Engineer: The site includes a tryptophan on a loop near the target's C-terminus. What protein does it belong to, and what are we fitting against it?

The target sequence is MANVRGTYALLLILEKETAITVGKLANCSFPPGHYLYVGSALGGLPSRLRRHLRGGKRLHWHIDYLRQEAKVVEVWYLVSDERVECRWYQAAAAMPQAQVLLTGFGSTGCGCHSHLLYFASTPTFEAFRRQLGEKGLDLRKMSPGGQRSWPRPEQTA

The starting design, an 80-residue minibinder, is QLSLYERAERLARKLGLSPNDQADFFIYFLFMREALKAQARNRGHGHHPHHGDPFDDDDDALISPEEQDDLLEELRRRFQ

A model of the two together, with the target as the first chain:
Amino acid sequence: MANVRGTYALLLILEKETAITVGKLANCSFPPGHYLYVGSALGGLPSRLRRHLRGGKRLHWHIDYLRQEAKVVEVWYLVSDERVECRWYQAAAAMPQAQVLLTGFGSTGCGCHSHLLYFASTPTFEAFRRQLGEKGLDLRKMSPGGQRSWPRPEQTA
Amino acid sequence: QLSLYERAERLARKLGLSPNDQADFFIYFLFMREALKAQARNRGHGHHPHHGDPFDDDDDALISPEEQDDLLEELRRRFQ
Repeated sequence: MANVRGTYALLLILEKETAITVGKLANCSFPPGHYLYVGSALGGLPSRLRRHLRGGKRLHWHIDYLRQEAKVVEVWYLVSDERVECRWYQAAAAMPQAQVLLTGFGSTGCGCHSHLLYFASTPTFEAFRRQLGEKGLDLRKMSPGGQRSWPRPEQTA
Repeated sequence: QLSLYERAERLARKLGLSPNDQADFFIYFLFMREALKAQARNRGHGHHPHHGDPFDDDDDALISPEEQDDLLEELRRRFQ
């Protein structure tokens, strides 16, 4: 199987304020709302997302601890061999109402403050796509709702 | 015996999908697989007899052979 590399974002919802211990990083209360986690799948989007989307997994990454309590409601992704997750984080951080709750979340080995952002209101795919500019033209999304219909690829101009 | 994931991989290879279509194919597959497992748990099928690692990927056993075949046929239909 060809290795499909890329960059992705998990959009998660936490329905109520929840105390979460995030490995050795933090033990704190997470407010209800949406969370956007940015990751790189240089080992392959299918295998990386398989791990994030399945239930009952071993706790290894910071995102695993949040994922136990929050549901993935959408995945935003771009097929690319480039490592651009810090650029994606910066684009997401520029969106309205973006907040950093935990510095160091998932950001080992890069210059980003975090790879996780909190939003009190729903961040939208279109707002994120606009923040990415030309790099967002091929951005795609998928959600678990409507499993019998395939999301349309982003239309080219 | 091939796992459901390995069966999906073989199907994607047979269809000759572009990289973008492969990403769409597998992300769709993963969402549908987890939805089917959740439906099985809601029907009271969420407990099975082995006591290994609770994070074992073998939880695909929650998905009946008929449901697995249906998922793969839906993928074939959508991506052919």

Analyst: That is Trp150 of a GIY-YIG nuclease family protein from a Dehalococcoidia bacterium. The binder lays its second helix across the target's Leu49, Leu53, Tyr77 and Met142, with Arg50, Arg54 and Arg140 around the edges. Every structure and binding effect here is computed, not measured. Each candidate is built from, and compared with, the best design so far, which we call the template.

Engineer: What does E34D do on binder helix 2?

Analyst: Glu34 rests against the target's Leu53. The swap is predicted to impair binding severely, leaving no reliable pose. Aspartate keeps the charge but is one carbon shorter, so reach may matter here.

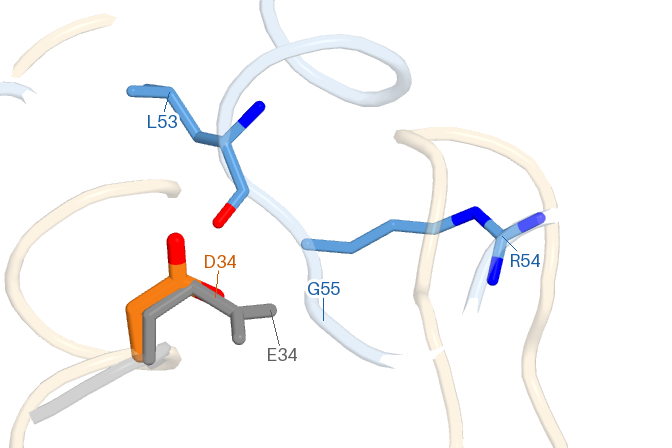
E34D overlaid on the template's pose near target Leu53, Arg54 and Gly55, with the old side chain gray, the new one orange and target residues blue. Here and below, any dashes link polar atoms that lie close in one sampled model; a bond that most other predictions lack is treated as absent in the text.

Engineer: And Q22L with F31W, on the same helix?

Analyst: Gln22 touches the target's Val4, while Phe31 nestles among its Leu53, Val75, Met142, Ser143 and Pro144. The pair is expected to hurt badly, and the binder finds no convincing placement. Tryptophan may overfill that hollow, though Leu22 could share the blame.

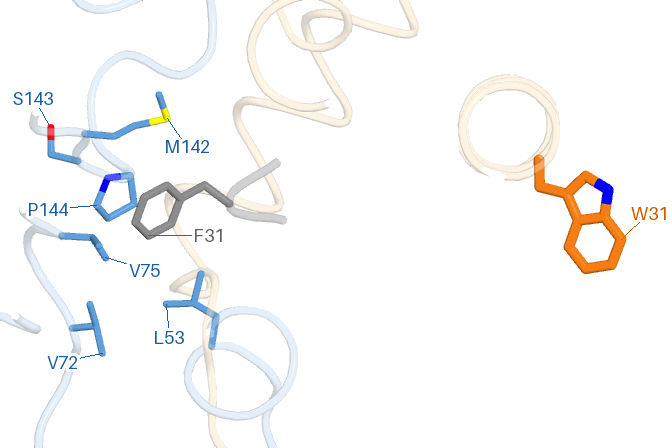
F31W overlaid on the template's pose, with target Leu53, Val75, Met142 and Pro144.

Engineer: What about F25Y alone?

Analyst: Phe25, also on helix 2, only grazes the target's Trp150. The modelled interaction gets much weaker, and the pose becomes uncertain. So light a contact doesn't explain such a cost for one hydroxyl.

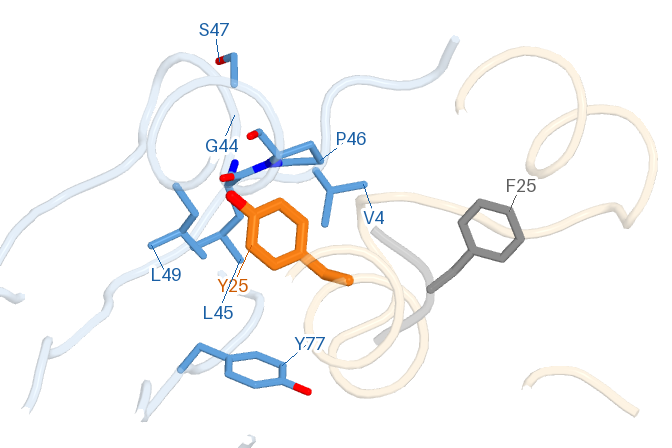
F25Y overlaid on the template's pose, with target Val4, Leu45, Pro46 and Tyr77.

Engineer: How does A12R fare with R33A?

Analyst: Ala12 on helix 1 brushes the target's Met1, and Arg33 on helix 2 sits near the target's like-charged Arg50. Together the swaps are predicted to impair binding greatly, with no dependable pose. Removing a repulsion seems harmless, so the bulky new Arg12 is a suspect, but the two effects can't be separated.

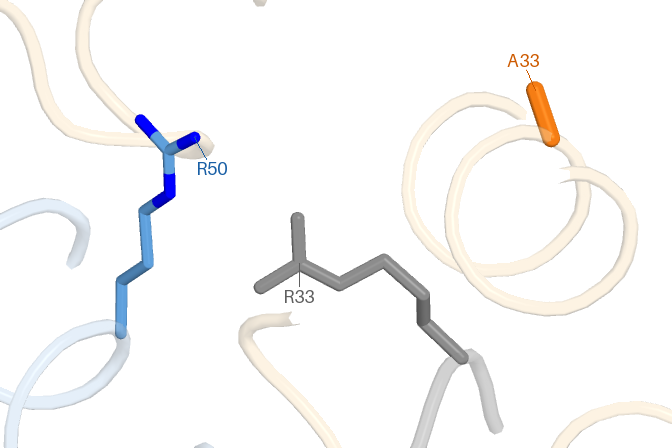
R33A overlaid on the template's pose beside target Arg50.

Engineer: Take A23F with F31L.

Analyst: Ala23 on helix 2 lies against the target's Tyr77, and Phe31 fills the hollow by its Leu53 and Met142. The modelled interaction gets far weaker, and no clear arrangement emerges. A ring may not fit at 23, leucine may underfill the space at 31, or both.

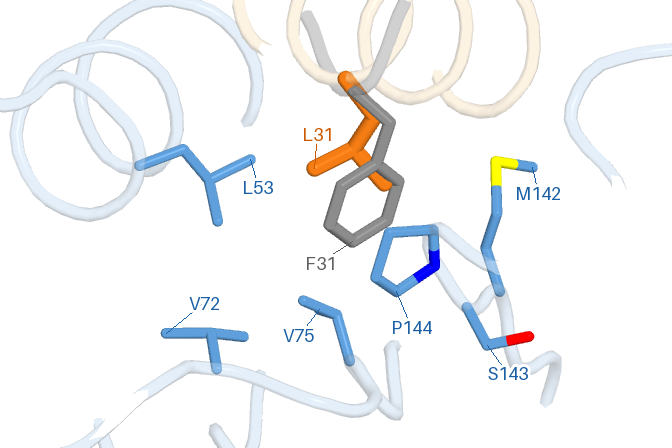
F31L overlaid on the template's pose, with target Leu53, Val75, Met142 and Pro144.

Engineer: What happens with F26W?

Analyst: Phe26 on helix 2 touches the target's Met1 and Pro46. This swap is expected to hurt. Trp26 keeps only Pro46, and the pose shifts. Binder Tyr5 and Glu9 rearrange around Met1, while Leu30 and Phe55 lose the target's Leu49 and Lys57, respectively. The double ring probably nudges the binder out of place.

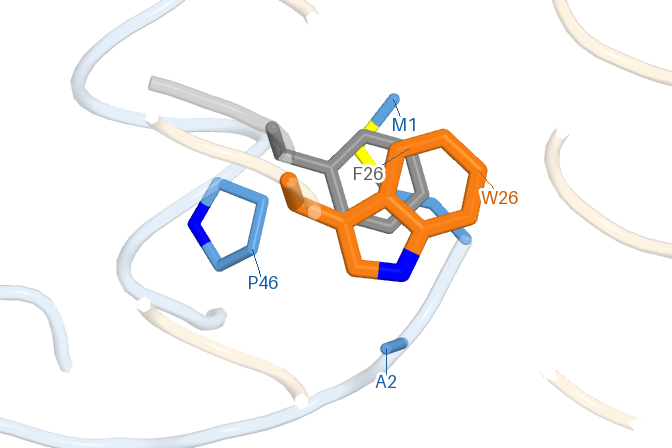
F26W with target Met1, Ala2 and Pro46.

Engineer: Back at position 34, what about E34T?

Analyst: It again replaces the glutamate lying on the target's Leu53. This is expected to hurt a great deal, and no trustworthy pose remains. Threonine and aspartate are both shorter than glutamate and less suited to a helix, and either trait could be responsible.

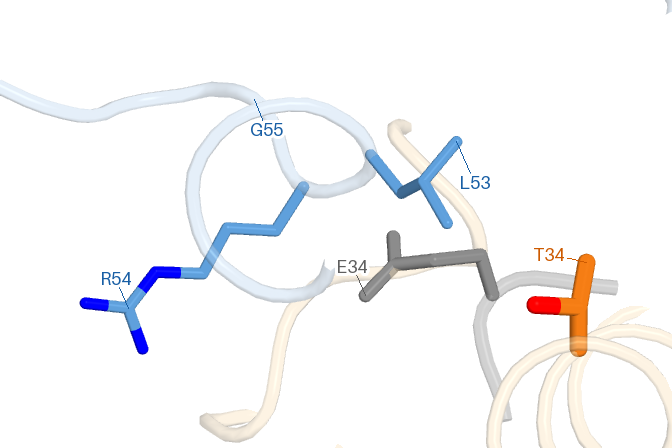
E34T near target Leu53, Arg54 and Gly55.

Engineer: In the binder's long loop, what do H50A and D57E do?

Analyst: His50 has no lasting target contact, while Asp57 forms salt bridges with the target's Arg50 and Arg54 and leans on the latter. The pair is predicted to improve binding and becomes the template. Glu57 lies along both arginines, keeping the bridge to Arg50, and Ala50 stays out of contact. The longer acid may fit better, although H50A could contribute.

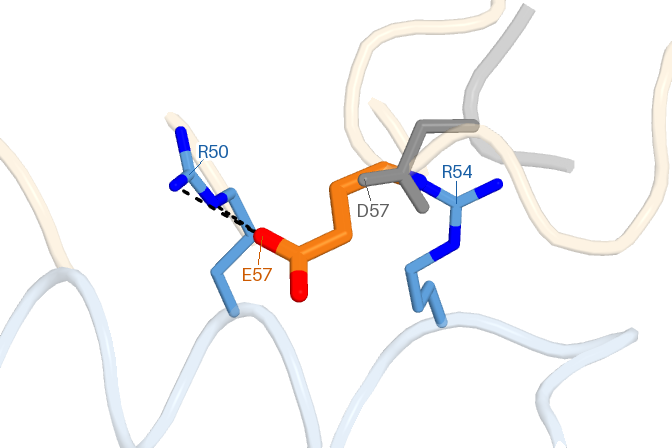
D57E with target Arg50 and Arg54.

Engineer: And D56Q with D59Y, in that same loop?

Analyst: Asp56 has a backbone hydrogen bond with the target's Arg54, and Asp59 has no regular partner. The modelled interaction weakens sharply. Neither new residue holds a contact, binder Glu34 loses Arg54, and binder Phe55 loses the target's Lys57. Removing two acids may loosen the loop from this positively charged patch.

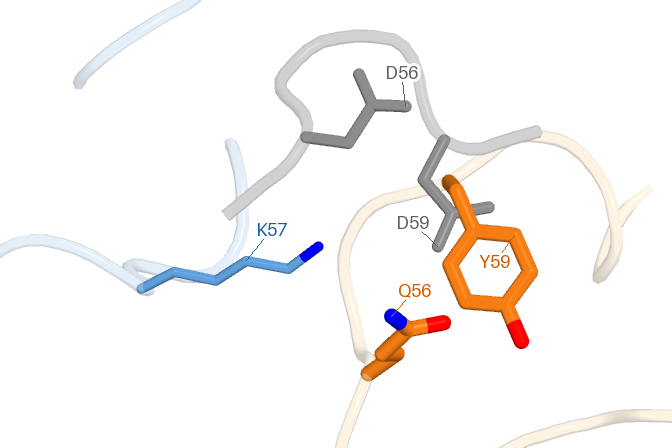
D56Q and D59Y near target Lys57, with the old binder laid onto the new pose.

Engineer: How about L30K with E57M?

Analyst: Leu30 on helix 2 touches the target's Leu49 and Arg50, and Glu57 rests on its Arg50 and Arg54, bridging to Arg50. The prediction is that binding is heavily impaired, with no credible pose. One swap puts a positive charge beside Arg50 and the other removes its acidic partner, so either could be costly.

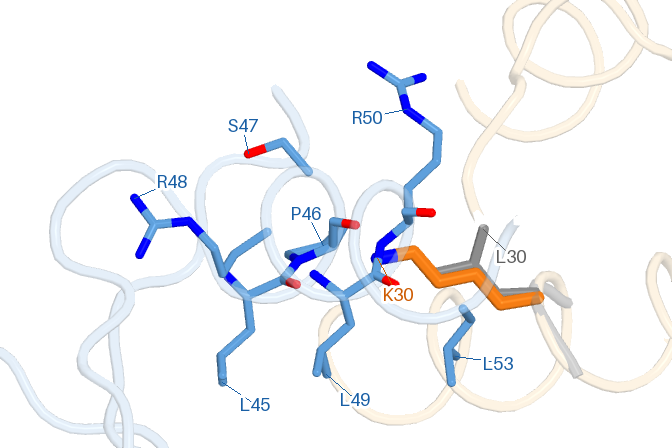
L30K overlaid on the template's pose, with target Leu49, Arg50 and Leu53.

Engineer: What comes of N20T with I27V, both on helix 2?

Analyst: Asn20 meets the target's Val79 and Arg140, and Ile27 meets its Leu49, Tyr77 and Met142. The modelled interaction gets weaker. Thr20 loses Val79, Val27 loses Leu49, and binder Arg78 comes off Trp150. Both replacements seem to have too little reach, though their shares are unknown.

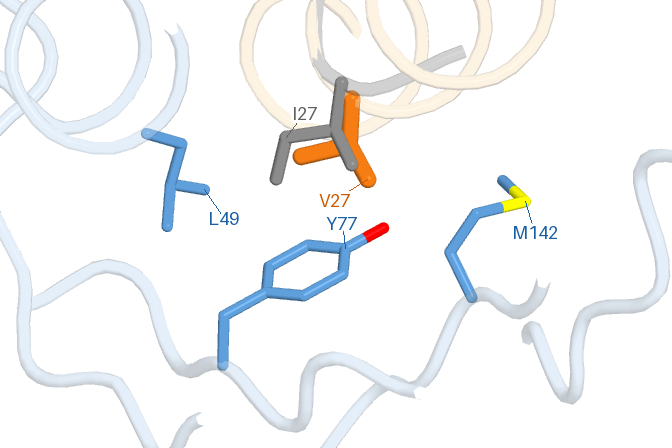
I27V with target Leu49, Tyr77 and Met142.

Engineer: Consider R13Y with F31A.

Analyst: Arg13 on helix 1 skims the target's Met1, and Phe31 occupies its usual hollow. This candidate is expected to hurt severely, and its pose is unresolved. Alanine would leave the hollow largely empty. Tryptophan, leucine and alanine at 31 all fare poorly, which suggests phenylalanine fits best, but each comes with another swap.

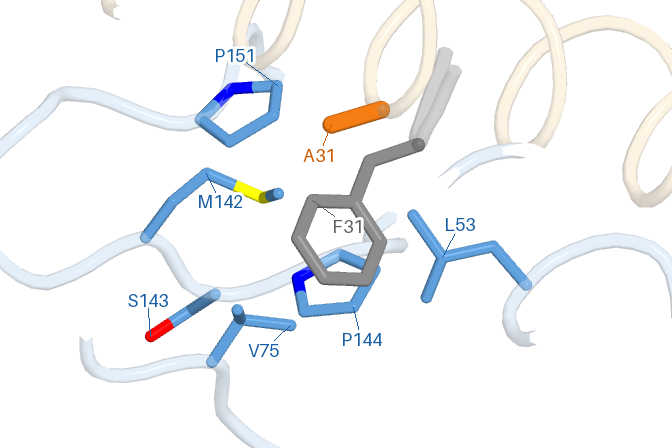
F31A with target Leu53, Val75, Met142 and Pro144.

Engineer: What about E9D with H51A?

Analyst: Glu9 on helix 1 has only faint contact with the target's Met1 and Ala2, and His51 in the loop has nothing steady. These swaps are expected to help, and both enter the template. Asp9 rests on Met1 and hydrogen-bonds to the backbone of Met1 and Ala2, while Ala51 stays clear. The target's Trp150 trades binder Tyr28 and Arg78 for Leu71. The shorter acid plausibly suits the target's N-terminus, though its effect isn't isolated.

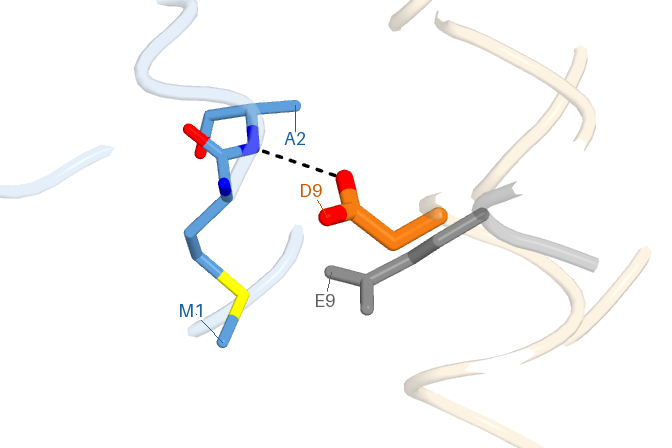
E9D with target Met1 and Ala2.

Engineer: And E57R with R78Q?

Analyst: Glu57 now leans on the target's Arg54, and Arg78 on helix 3 sits near the target's like-charged Arg148. A large weakening of the modelled interaction follows. Neither replacement keeps a stable contact, and binder Phe55 loses the target's Arg58. Reversing the charge at 57 probably repels the target's arginines, but Gln78 may matter too.

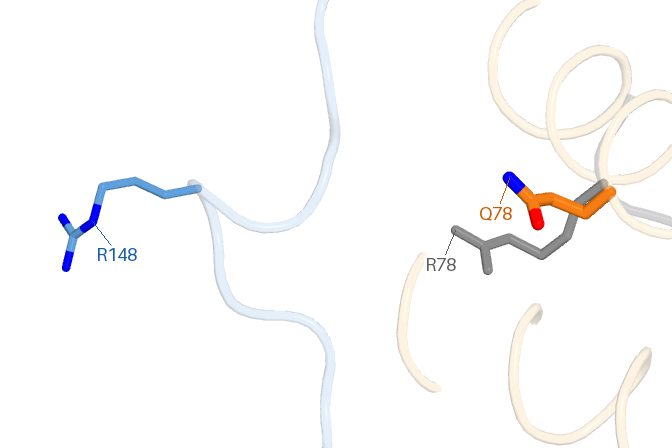
R78Q with target Arg148.

Engineer: Suppose R78Q comes with M32I instead.

Analyst: Met32 on helix 2 lies on the target's Trp150, and Arg78 is near its Arg148 as before. This combination is predicted to impair binding markedly. Ile32 still touches Trp150, and Gln78 grazes the target's Pro153, so the contacts explain little. Appearing in both candidates makes R78Q suspect, without proving it responsible.

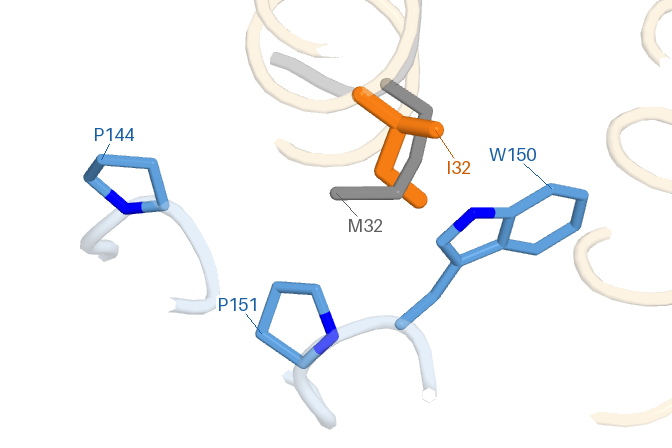
M32I with target Pro144, Trp150 and Pro151.

Engineer: What does R33L do by itself?

Analyst: It replaces the helix 2 arginine next to the target's Arg50. The modelled interaction gets stronger, so Leu33 joins the template. It has no steady contact itself, but binder Tyr5 gains a hydrogen bond to Arg50, Asn20 gains a backbone hydrogen bond with the target's Arg140, and Tyr28 meets the target's Gln147. Relief from repulsion is the likely cause. R33A should offer that relief too, which adds to the suspicion on its companion, A12R.

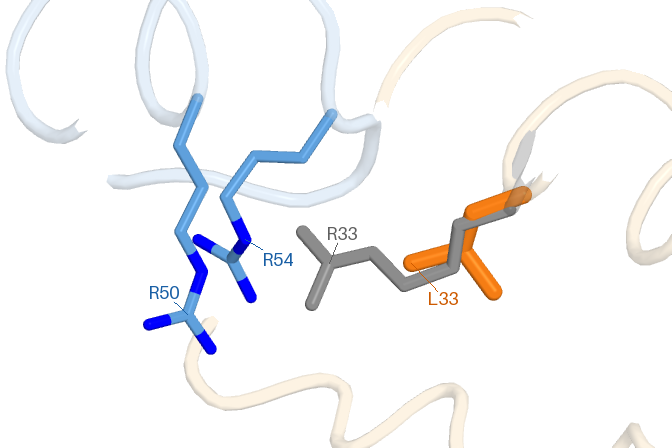
R33L with target Arg50 and Arg54.

Engineer: How does A23G with P54N turn out?

Analyst: Ala23 touches the target's Tyr77, and Pro54 in the binder's loop just reaches the target's Gly56. They are expected to hurt greatly, leaving the placement in doubt. Glycine gives up a methyl group and tends to destabilize helices, while losing proline loosens the loop. Either might account for it.

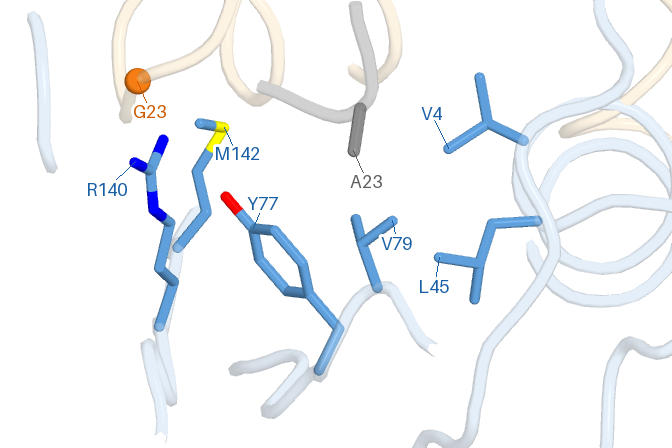
A23G overlaid on the template's pose, with target Tyr77, Val79, Arg140 and Met142.

Engineer: What about P19K with Y28R, on helix 2?

Analyst: Pro19 lightly touches the target's Val4 and Val79, and Tyr28 lies against its Met142 and Gln147. Binding is predicted to improve, and the template takes both swaps. Lys19 keeps the same faint contacts. Arg28 retains Met142 and hydrogen-bonds to the backbone of the target's Ser143 and Pro144. Binder Met32 gains a backbone hydrogen bond with Trp150, and Leu36 and Gln39 meet the target's Pro151. Arginine suits exposed backbone carbonyls and may organize this loop, though Lys19 could share the credit.

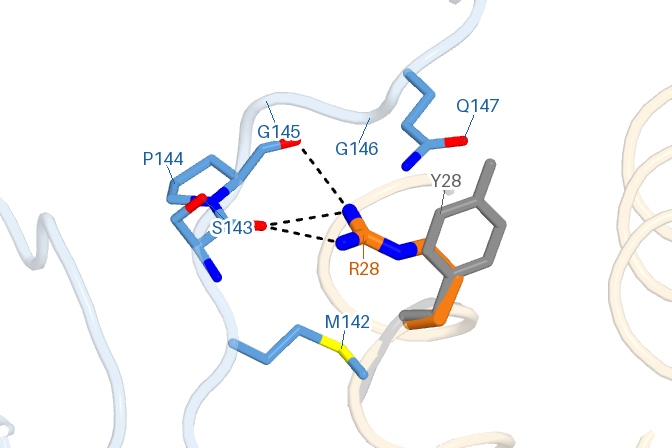
Y28R with target Met142, Ser143, Pro144 and Gln147.

Engineer: And F26Y with D60I?

Analyst: Phe26 touches the target's Met1, Ala2 and Pro46, while Asp60 in the loop has no consistent partner. Predicted binding is essentially unchanged, and the template stays. Tyr26 keeps all those contacts, Ile60 finds none, and binder Asp9 loses its hydrogen bond to Ala2. There seems to be room at 26 for a hydroxyl, unlike tryptophan's second ring.

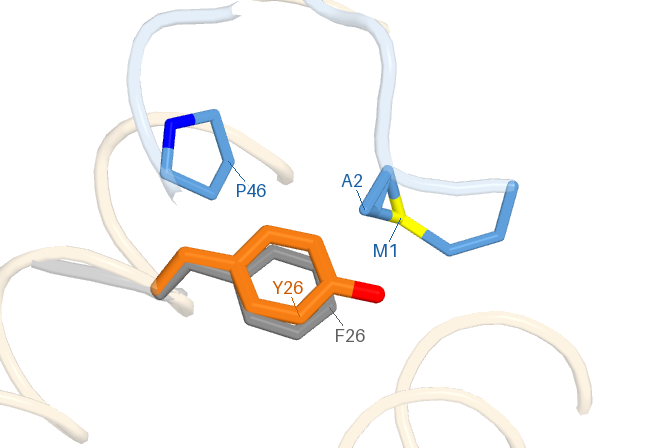
F26Y with target Met1, Ala2 and Pro46.

Engineer: Which design comes out best overall?

Analyst: The one carrying E9D, P19K, Y28R, R33L, H50A, H51A and D57E. Its modelled interaction is far stronger than the starting design's, and its interface is predicted with confidence.

Its sequence is QLSLYERADRLARKLGLSKNDQADFFIRFLFMLEALKAQARNRGHGHHPAAGDPFDEDDDALISPEEQDDLLEELRRRFQ

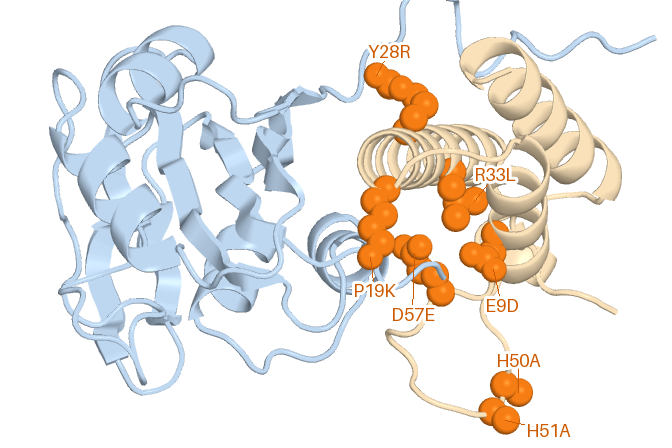
The whole final complex, with the target pale blue, the binder pale orange and side chains that differ from the start as orange spheres.

Engineer: So what does this target want from a binder?

Analyst: The predictions favor a helix with closely fitted hydrophobic side chains: Ala23, Ile27, Leu30 and Phe31 over the target's Leu49, Leu53, Tyr77 and Met142, plus a single aromatic ring at 26 by its Pro46. Binder Met32, Leu36 and Leu71 gather around Trp150.

Around that core, the favored design pairs binder Asp21 and Asp24 with the target's Arg140, and Asp9 with the target's N-terminal backbone. Binder Arg28 bonds to the backbone at Ser143 and Pro144. Near the target's Arg50 and Arg54, the predictions favor glutamate at binder position 34, an uncharged residue at 33 and an acidic loop.

They argue against shortening Glu34, or placing tyrosine at 25 or tryptophan at 26. More tentatively, since these swaps come in pairs, they warn against resizing 23, 27 or 31, stripping acids from 56, 57 and 59, or adding positive charge beside the target's arginines.